# A nanobody against a DUF4258 domain-containing protein

The surface this binder covers is made of a helix, a nearby strand and the short helices and loops around them. It belongs to a DUF4258 domain-containing protein from Erysipelotrichales, and the binder is a 126-residue nanobody.

Target sequence: MDLTSKVKEIRKFAKFGLVQFSKHCHERGLERGLSQLMILDMLTDNNNTIAQYKEHYKGANHPSYVILAKCHQNKKYYHIVIYEEVSALGGRKFSVSTVYQPSQNYFSHNGRYLKKKKDRLTTAHH

Starting binder: QVQLQESGGGLVQAGGSLRLSCAASGNTSNILTMGWYRQAPGKERELVASIGYSGRKDYADSVKGRFTISRDNAKNTVYLQMNSLKPEDTAVYYCAAIVVRGLGSYGRVEGVEIYWGQGTQVTVSS

Here is the predicted structure of the unmutated complex.
Amino acid sequence: MDLTSKVKEIRKFAKFGLVQFSKHCHERGLERGLSQLMILDMLTDNNNTIAQYKEHYKGANHPSYVILAKCHQNKKYYHIVIYEEVSALGGRKFSVSTVYQPSQNYFSHNGRYLKKKKDRLTTAHH
Amino acid sequence: QVQLQESGGGLVQAGGSLRLSCAASGNTSNILTMGWYRQAPGKERELVASIGYSGRKDYADSVKGRFTISRDNAKNTVYLQMNSLKPEDTAVYYCAAIVVRGLGSYGRVEGVEIYWGQGTQVTVSS
């Protein structure tokens, strides 16, 4: 998977308003002080990276991506979880599943790099 | 709809400074990005600086280090501080706002619309 090309594609979709949000994502965003508008703006940032990629979710063939993005207003980093979907008309779209601050137990460098198993905190749980 | 009111343009000598303001009014709740574009005679309109809802800032290379964009969220107003002005900065400067449609509870983003100000002339004399 070319993750550099994929993050550029996600930014393009965000800039054209081709991103949707679940009720779960909206509720979690409010708990964390993040509106949907703020999350959408963060997705347009040229500095975003993909911290994690998964080919399947719960057995479905829906690739998912953990985007590392910065909120410049509060200067915090977030993981934004996005799933790739094919619409009923055959077009491609992205759905934001959830947003949270990166786990220090599993990620280093403000959420950029997944830690090796030996470097992970032994008691961490999601 | 969104209305944009620009101010602060004028005539200034090279090396001088100007501060542009752009106040947004109307249905401002879904403004994703505000910014400044400029157009000199015989040239295409180009991005000068923009600021996103999350505080993300972008600048054209030709103005980095000389121009600073900022925002007053309470007033829905963006400012462009223009220092060390050069004759090649001479142009009509346009405020722009990118507005997202379809945000809400867990709404579908339905694209974007761009609103423009009337433009303000900036002239930098030798």
């Amino acid at each position: 998977m070319d993750l550099t090309s994929k993050v550029k594609e996600i930014r393009k979709f965000a800039k054209f308003g081709l991103v949707q949000f679940s009720k779960h994502c909206h509720e979690r965003g409010l708990e964390r002080g993040l509106s949907q508008l703020m999350i959408l703006d963060m997705l347009t940032d040229n500095n975003n990276t993909i911290a994690q990629y998964k080919e399947h979710y719960k057995g479905a063939n829906h690739p998912s991506y953990v985007i590392l993005a910065k909120c410049h207003q509060n200067k915090k980093y977030y993981h934004i979880v996005i799933y790739e979907e094919v619409s009923a008309l055959g077009g491609r779209k992205f759905s934001v599943s959830t947003v949270y601050q990166p786990s220090q137990n599993y990620f280093s460098h403000n959420g950029r790099y997944l830690k090796k198993k030996k470097d992970r905190l032994t008691t961490a749980h999601h | 709809q969104v209305q944009l009111q620009e101010s602060g343009g004028g005539l200034v000598q090279a090396g001088g400074s100007l501060r542009l303001s752009c106040a947004a009014s109307g249905n401002t709740s879904n403004i994703l990005t505000m910014g400044w574009y400029r157009q000199a005679p015989g040239k295409e309109r180009e991005l000068v600086a923009s600021i996103g809802y999350s505080g993300r800032k972008d600048y054209a290379d030709s103005v980095k280090g000389r121009f600073t964009i900022s925002r007053d969220n309470a007033k829905n107003t963006v400012y462009l501080q223009m220092n060390s002005l050069k004759p090649e900065d001479t142009a009509v400067y346009y405020c722009a706002a990118i507005v997202v449609r379809g945000l809400g509870s867990y709404g579908r983003v339905e694209g974007v619309e761009i609103y423009w100000g009337q433009g303000t002339q900036v002239t930098v004399s030798s």

Numbering runs sequentially along each chain, with no antibody scheme. Every structure and binding outcome here is computed, not measured.

At the start, the binder's CDR1 and CDR2 loops meet the target helix bearing L37, L40 and D41, while CDR3 reaches from that helix to the strand around target F21. Each trial mutates the parent, meaning the best design so far, and is compared with it.

## CDR1 and CDR2 at the helix

Trial 1 combines L to N at position 32 in CDR1 with Y to A at position 106 in CDR3, and the complex is likely no tighter or looser than the parent's. Binder L32 packs against target L37, L40 and D41. Asparagine keeps both leucines and hydrogen-bonds to the L37 backbone, while A106 gives up the tyrosine's contact with target K23. The pose shifts, bringing binder Y37 to target K15 and F16 but breaking CDR2 backbone hydrogen bonds to D41. Gains and losses may cancel, and the parent stays.

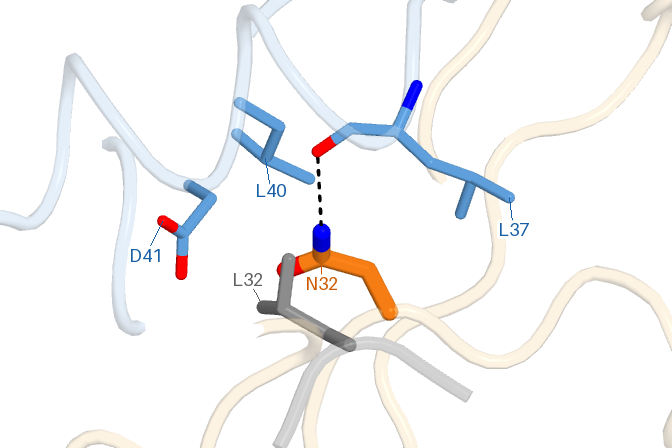
L to N at position 32 beside target L37, L40 and D41, with the old side chain gray, the new one orange and target residues blue. These views use one predicted model apiece and draw its polar contacts as dashes; only those that persist from model to model count as bonds in the text.

Trial 2, S to Y at position 54 in CDR2, is a predicted regression. The serine hydrogen-bonds to target D41 through both side chain and backbone, and pairs its backbone with target H72 and Q73. The tyrosine variant has no reliable pose, so its contacts are unknown, but a ring probably cannot fit this close polar junction. S54 is kept.

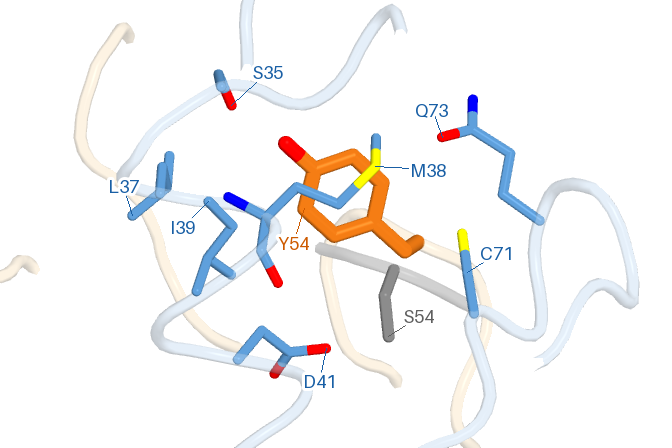
S to Y at position 54, laid onto the parent's pose near target M38, D41, C71 and Q73.

## CDR3 along the strand

In trial 3, G to F at position 107 and V to M at position 112 together render the binder stickier in the model. Both original residues only graze the target. F107 packs against target F21 and H26 and forms a backbone hydrogen bond with F21, while the longer, flexible M112 lies across target K15, F16 and G17. Elsewhere, binder R108 gains target Q20 and binder Y106 leaves K23. Added nonpolar burial is a plausible cause, though this trial cannot divide the credit. The double mutant becomes the parent.

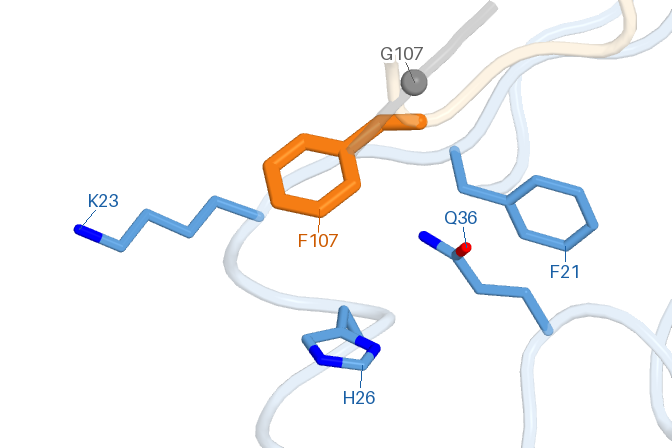
G to F at position 107, with target F21, K23, H26 and Q36.

## Around L37 and D41

Trial 4 changes N to Y at position 30 in CDR1, which on this prediction makes no difference to binding. Either residue merely brushes target L37, so the ring apparently finds nothing to bury against. The parent is unchanged.

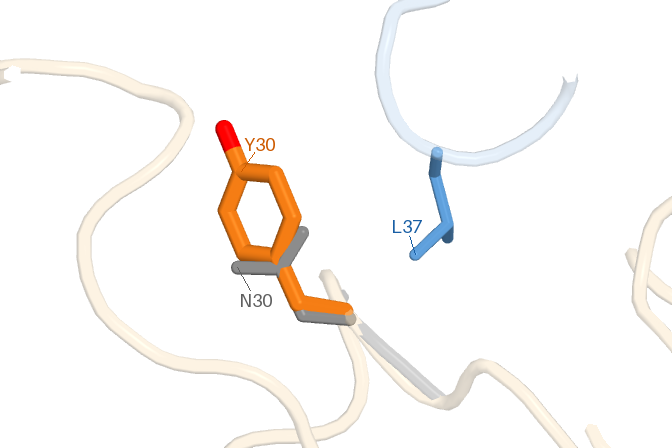
N to Y at position 30, near target L37.

Trial 5 pairs I to M at position 31 with L to Y at position 32, and modeling suggests a large loss of affinity. Binder I31 hardly reaches target L37, whereas L32 sits directly on the helix. No trustworthy pose emerges for the variant. Crowding by the tyrosine is a reasonable suspicion, but the methionine could contribute, and both are dropped.

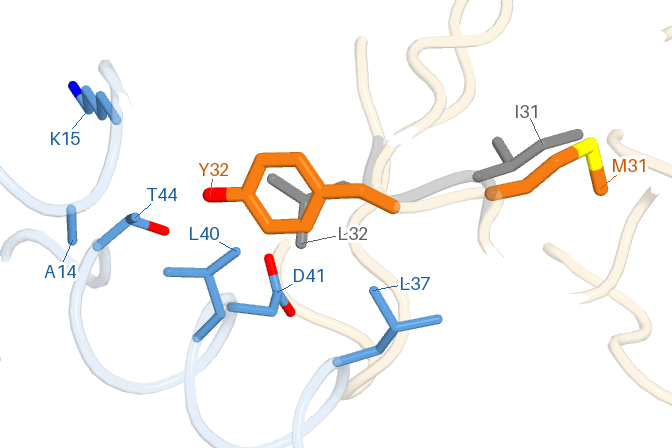
L to Y at position 32 and I to M at position 31, with target K15, L37, L40 and D41.

The change in trial 6 is R to Y at position 56 in CDR2, and its predicted effect is a looser hold. The arginine makes a salt bridge with target D41 and a hydrogen bond to T44. Tyrosine leaves both, settling against target D45, N46 and H72 and hydrogen-bonding to N46. These loop contacts seem a poor exchange for a polar link to the helix, and R56 remains.

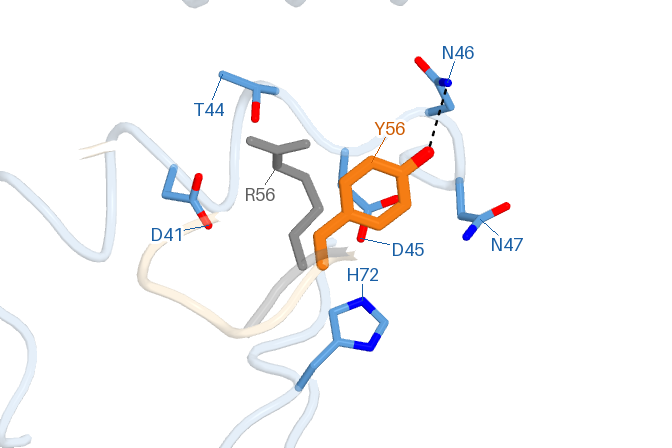
R to Y at position 56, with target D41, T44, D45, N46 and H72.

With S to N at position 29, trial 7 gives a complex that is likely as tight as the parent's. This CDR1 position only skims target L37 before and after, so one small polar residue seems as good as the other. The mutation is not kept.

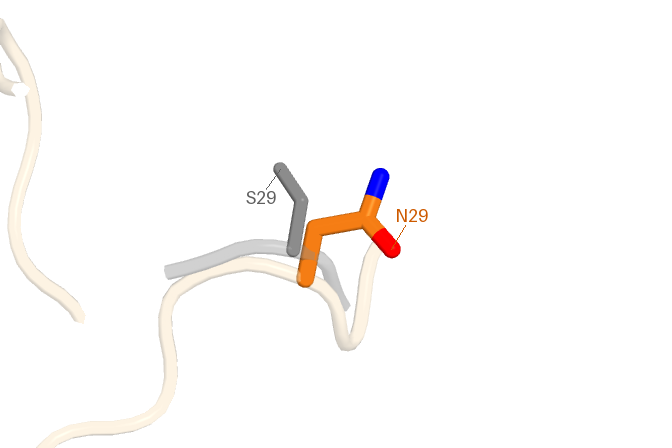
S to N at position 29, with no target residue close enough to draw.

Trial 8, L to W at position 32 alone, is a large predicted regression. The leucine's fit against target L37, L40 and D41 gives way to a complex that cannot be modeled with confidence. Asparagine was tolerated here in trial 1, while both aromatic variants fare badly, which suggests that size matters more than hydrophobicity. L32 stays.

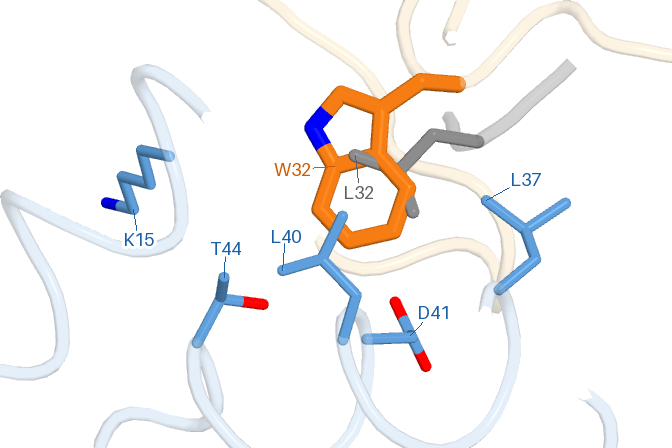
L to W at position 32, with target K15, L37, L40, D41 and T44.

## CDR3 and CDR2 between strand and helix

In trial 9, V to F at position 109 renders the modeled binder far less sticky. The valine rests on target G17, and phenylalanine also reaches F21, Q36 and L40. However, binder L103 loses target F21, and the backbone of binder G104 loses its hydrogen bond to Q36. The ring probably displaces its own loop, a reminder that one residue's new contacts can come at its neighbors' expense. V109 is retained.

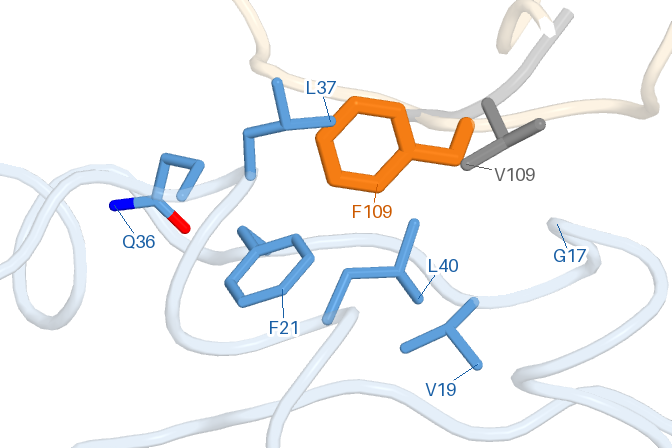
V to F at position 109, with target G17, V19, F21, Q36 and L40.

Trial 10 changes Y to S at position 106, which on this prediction strengthens binding. Neither residue holds a steady contact with the target, and the only other difference is that binder V100 loses target L40. The contacts do not explain the gain. S106 is carried forward.

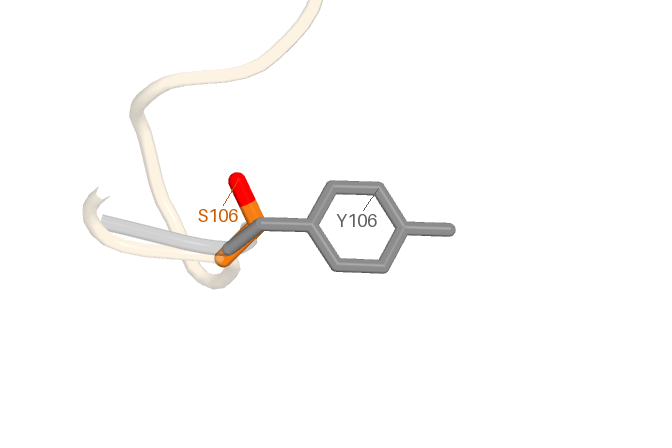
Y to S at position 106, with no target residue close enough to draw.

Trial 11 changes Y to I at position 53 in CDR2, and modeling suggests the binder gains affinity. Isoleucine keeps the tyrosine's packing on target L37, M38 and D41, along with its backbone hydrogen bonds to D41 and Q73. Next door, binder S54 gains target M42. A compact aliphatic side chain may let the loop seat better on this leucine and methionine patch. I53 joins the parent.

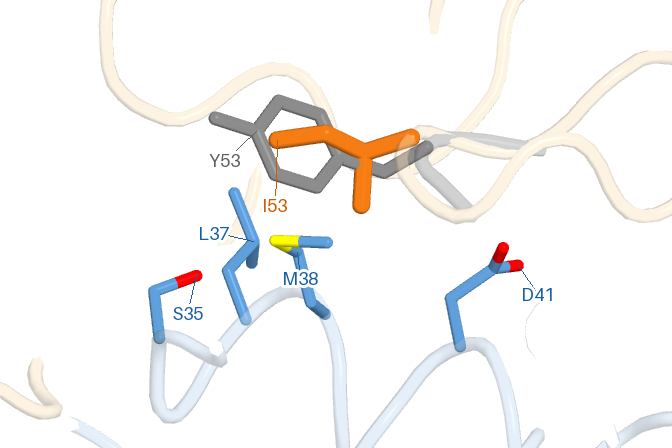
Y to I at position 53, with target S35, L37, M38 and D41.

Trial 12 is the reversion F to G at position 107, and the predicted hold is neither tighter nor looser. The ring's packing on target F21, K23 and H26 disappears, but the backbone hydrogen bond to F21 survives. The ring therefore looks dispensable in this parent. That hints that M112 mattered more in trial 3, although it is never tested alone. The parent keeps F107.

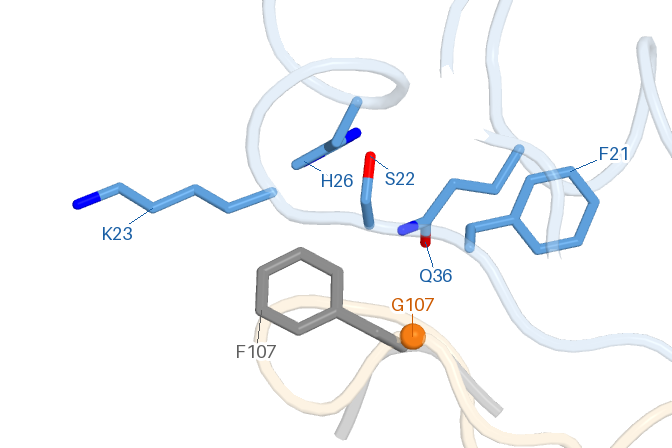
F to G at position 107, with target F21, S22, K23, H26 and Q36.

With M to Y at position 112, the complex in trial 13 is likely no different in strength from the parent's. Tyrosine covers target K15, F16 and G17 as methionine does, adding a contact with L40 and a hydrogen bond to the A14 backbone. The site seems to have room for either large side chain, without rewarding the extra contacts. M112 stays.

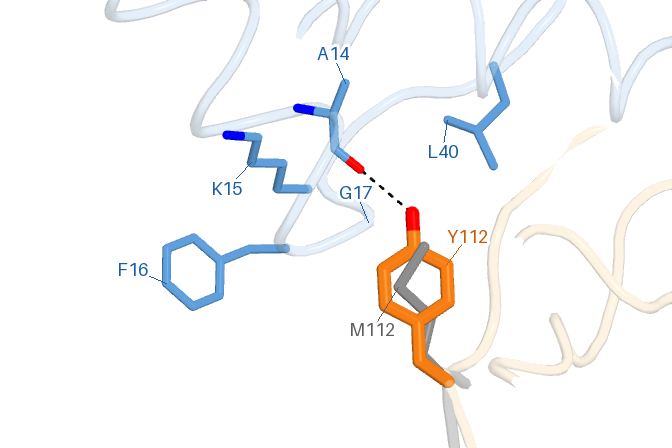
M to Y at position 112, with target A14, K15, F16, G17 and L40.

## CDR2 beside D41 and T44

Trial 14, G to R at position 52, is predicted to fall far behind the parent. Glycine scarcely touches target D41, and arginine forms a salt bridge with it. But binder I53 loses its backbone hydrogen bonds to D41 and Q73, and binder L32 loses target L40. The added bulk probably pries the loops out of position, at a cost the charge pair cannot repay. G52 is kept.

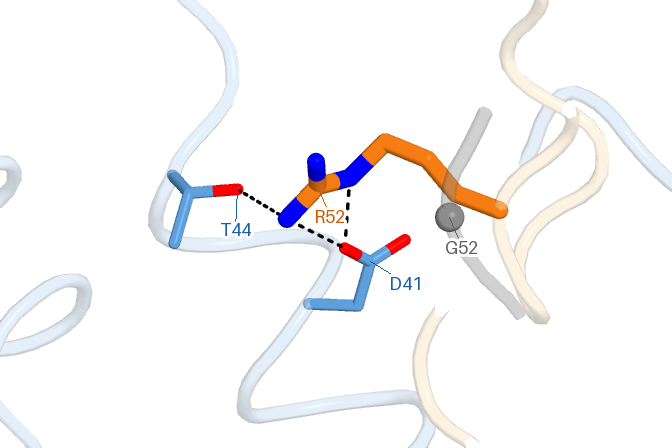
G to R at position 52, with target D41 and T44.

In trial 15, R to S at position 56 leaves the binder no more or less sticky in the model. The salt bridge to target D41 and the hydrogen bond to T44 go, replaced by hydrogen bonds to the D41 backbone and to D45. The positive charge thus seems optional, and serine, unlike tyrosine, stays attached to D41. The parent stands.

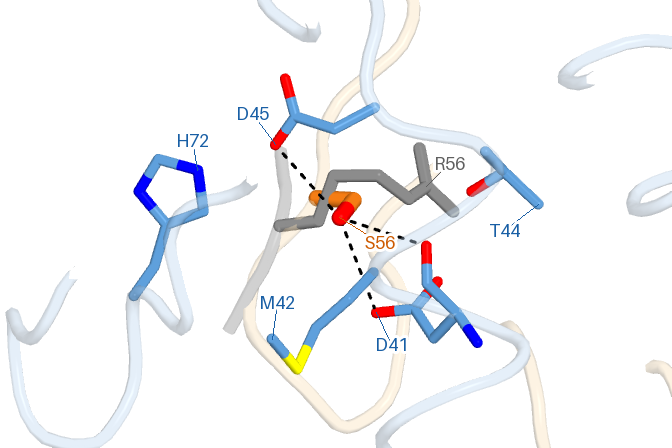
R to S at position 56, with target D41, M42, T44, D45 and H72.

Trial 16 combines R to H at position 56 with I to R at position 98 in CDR3, which on this prediction leaves binding unchanged. Histidine replaces the salt bridge with hydrogen bonds to the side chain and backbone of target D41, and keeps one to T44. Binder I98 has no steady target contact, and R98 only brushes K15. This fits a preference for a polar link to D41 at position 56, though the two mutations are not separated. Neither is adopted.

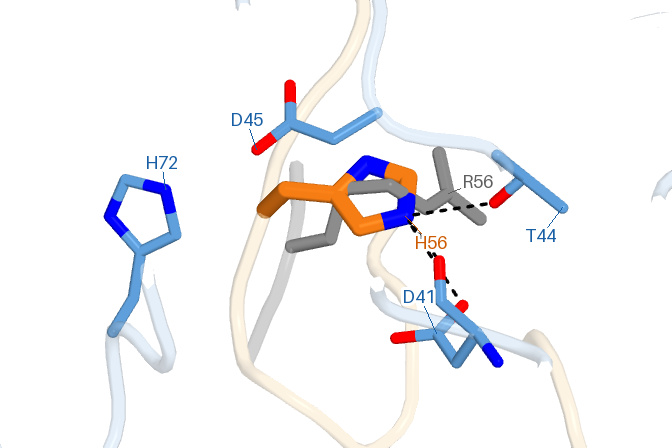
R to H at position 56, with target D41, T44, D45 and H72.

## The whole interface

The best design is the one from trial 11, carrying Y to I at position 53, Y to S at 106, G to F at 107 and V to M at 112. Its interface is confidently modeled, and it is predicted to bind far better than the starting nanobody.

Final binder: QVQLQESGGGLVQAGGSLRLSCAASGNTSNILTMGWYRQAPGKERELVASIGISGRKDYADSVKGRFTISRDNAKNTVYLQMNSLKPEDTAVYYCAAIVVRGLGSSFRVEGMEIYWGQGTQVTVSS

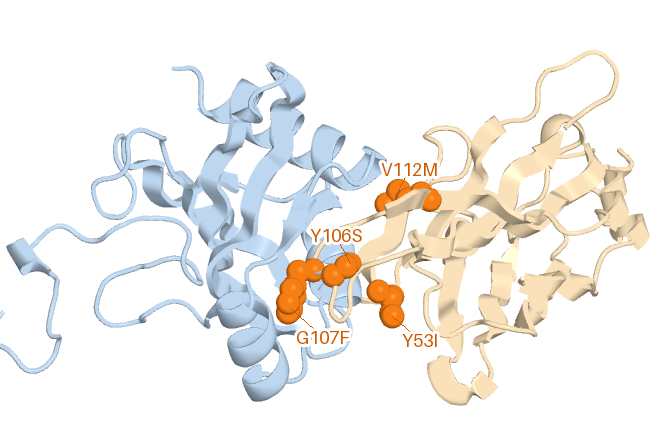
The final complex, with the target pale blue, the binder pale orange and the side chains that differ from the start as orange spheres.

The predictions favor a close fit around target L37 and D41. On the binder, that means a modestly sized residue such as leucine at 32, glycine at 52, isoleucine over tyrosine at 53 and serine at 54, with the CDR2 backbone hydrogen bonds intact. Position 56 does best with a side chain that bonds to D41, whether arginine, serine or histidine.

In CDR3, they favor keeping the backbone links from binder 104 to target Q36 and from 107 to target F21, with valine at 109 and methionine or tyrosine at 112 to cover target K15 to G17. Serine is preferred to tyrosine at 106 for reasons that remain unclear, while the changes tried at 29 and 30 matter little. The mutations to avoid are aromatic rings at 32, 54 and 109, tyrosine at 56 and arginine at 52, even where they add contacts of their own.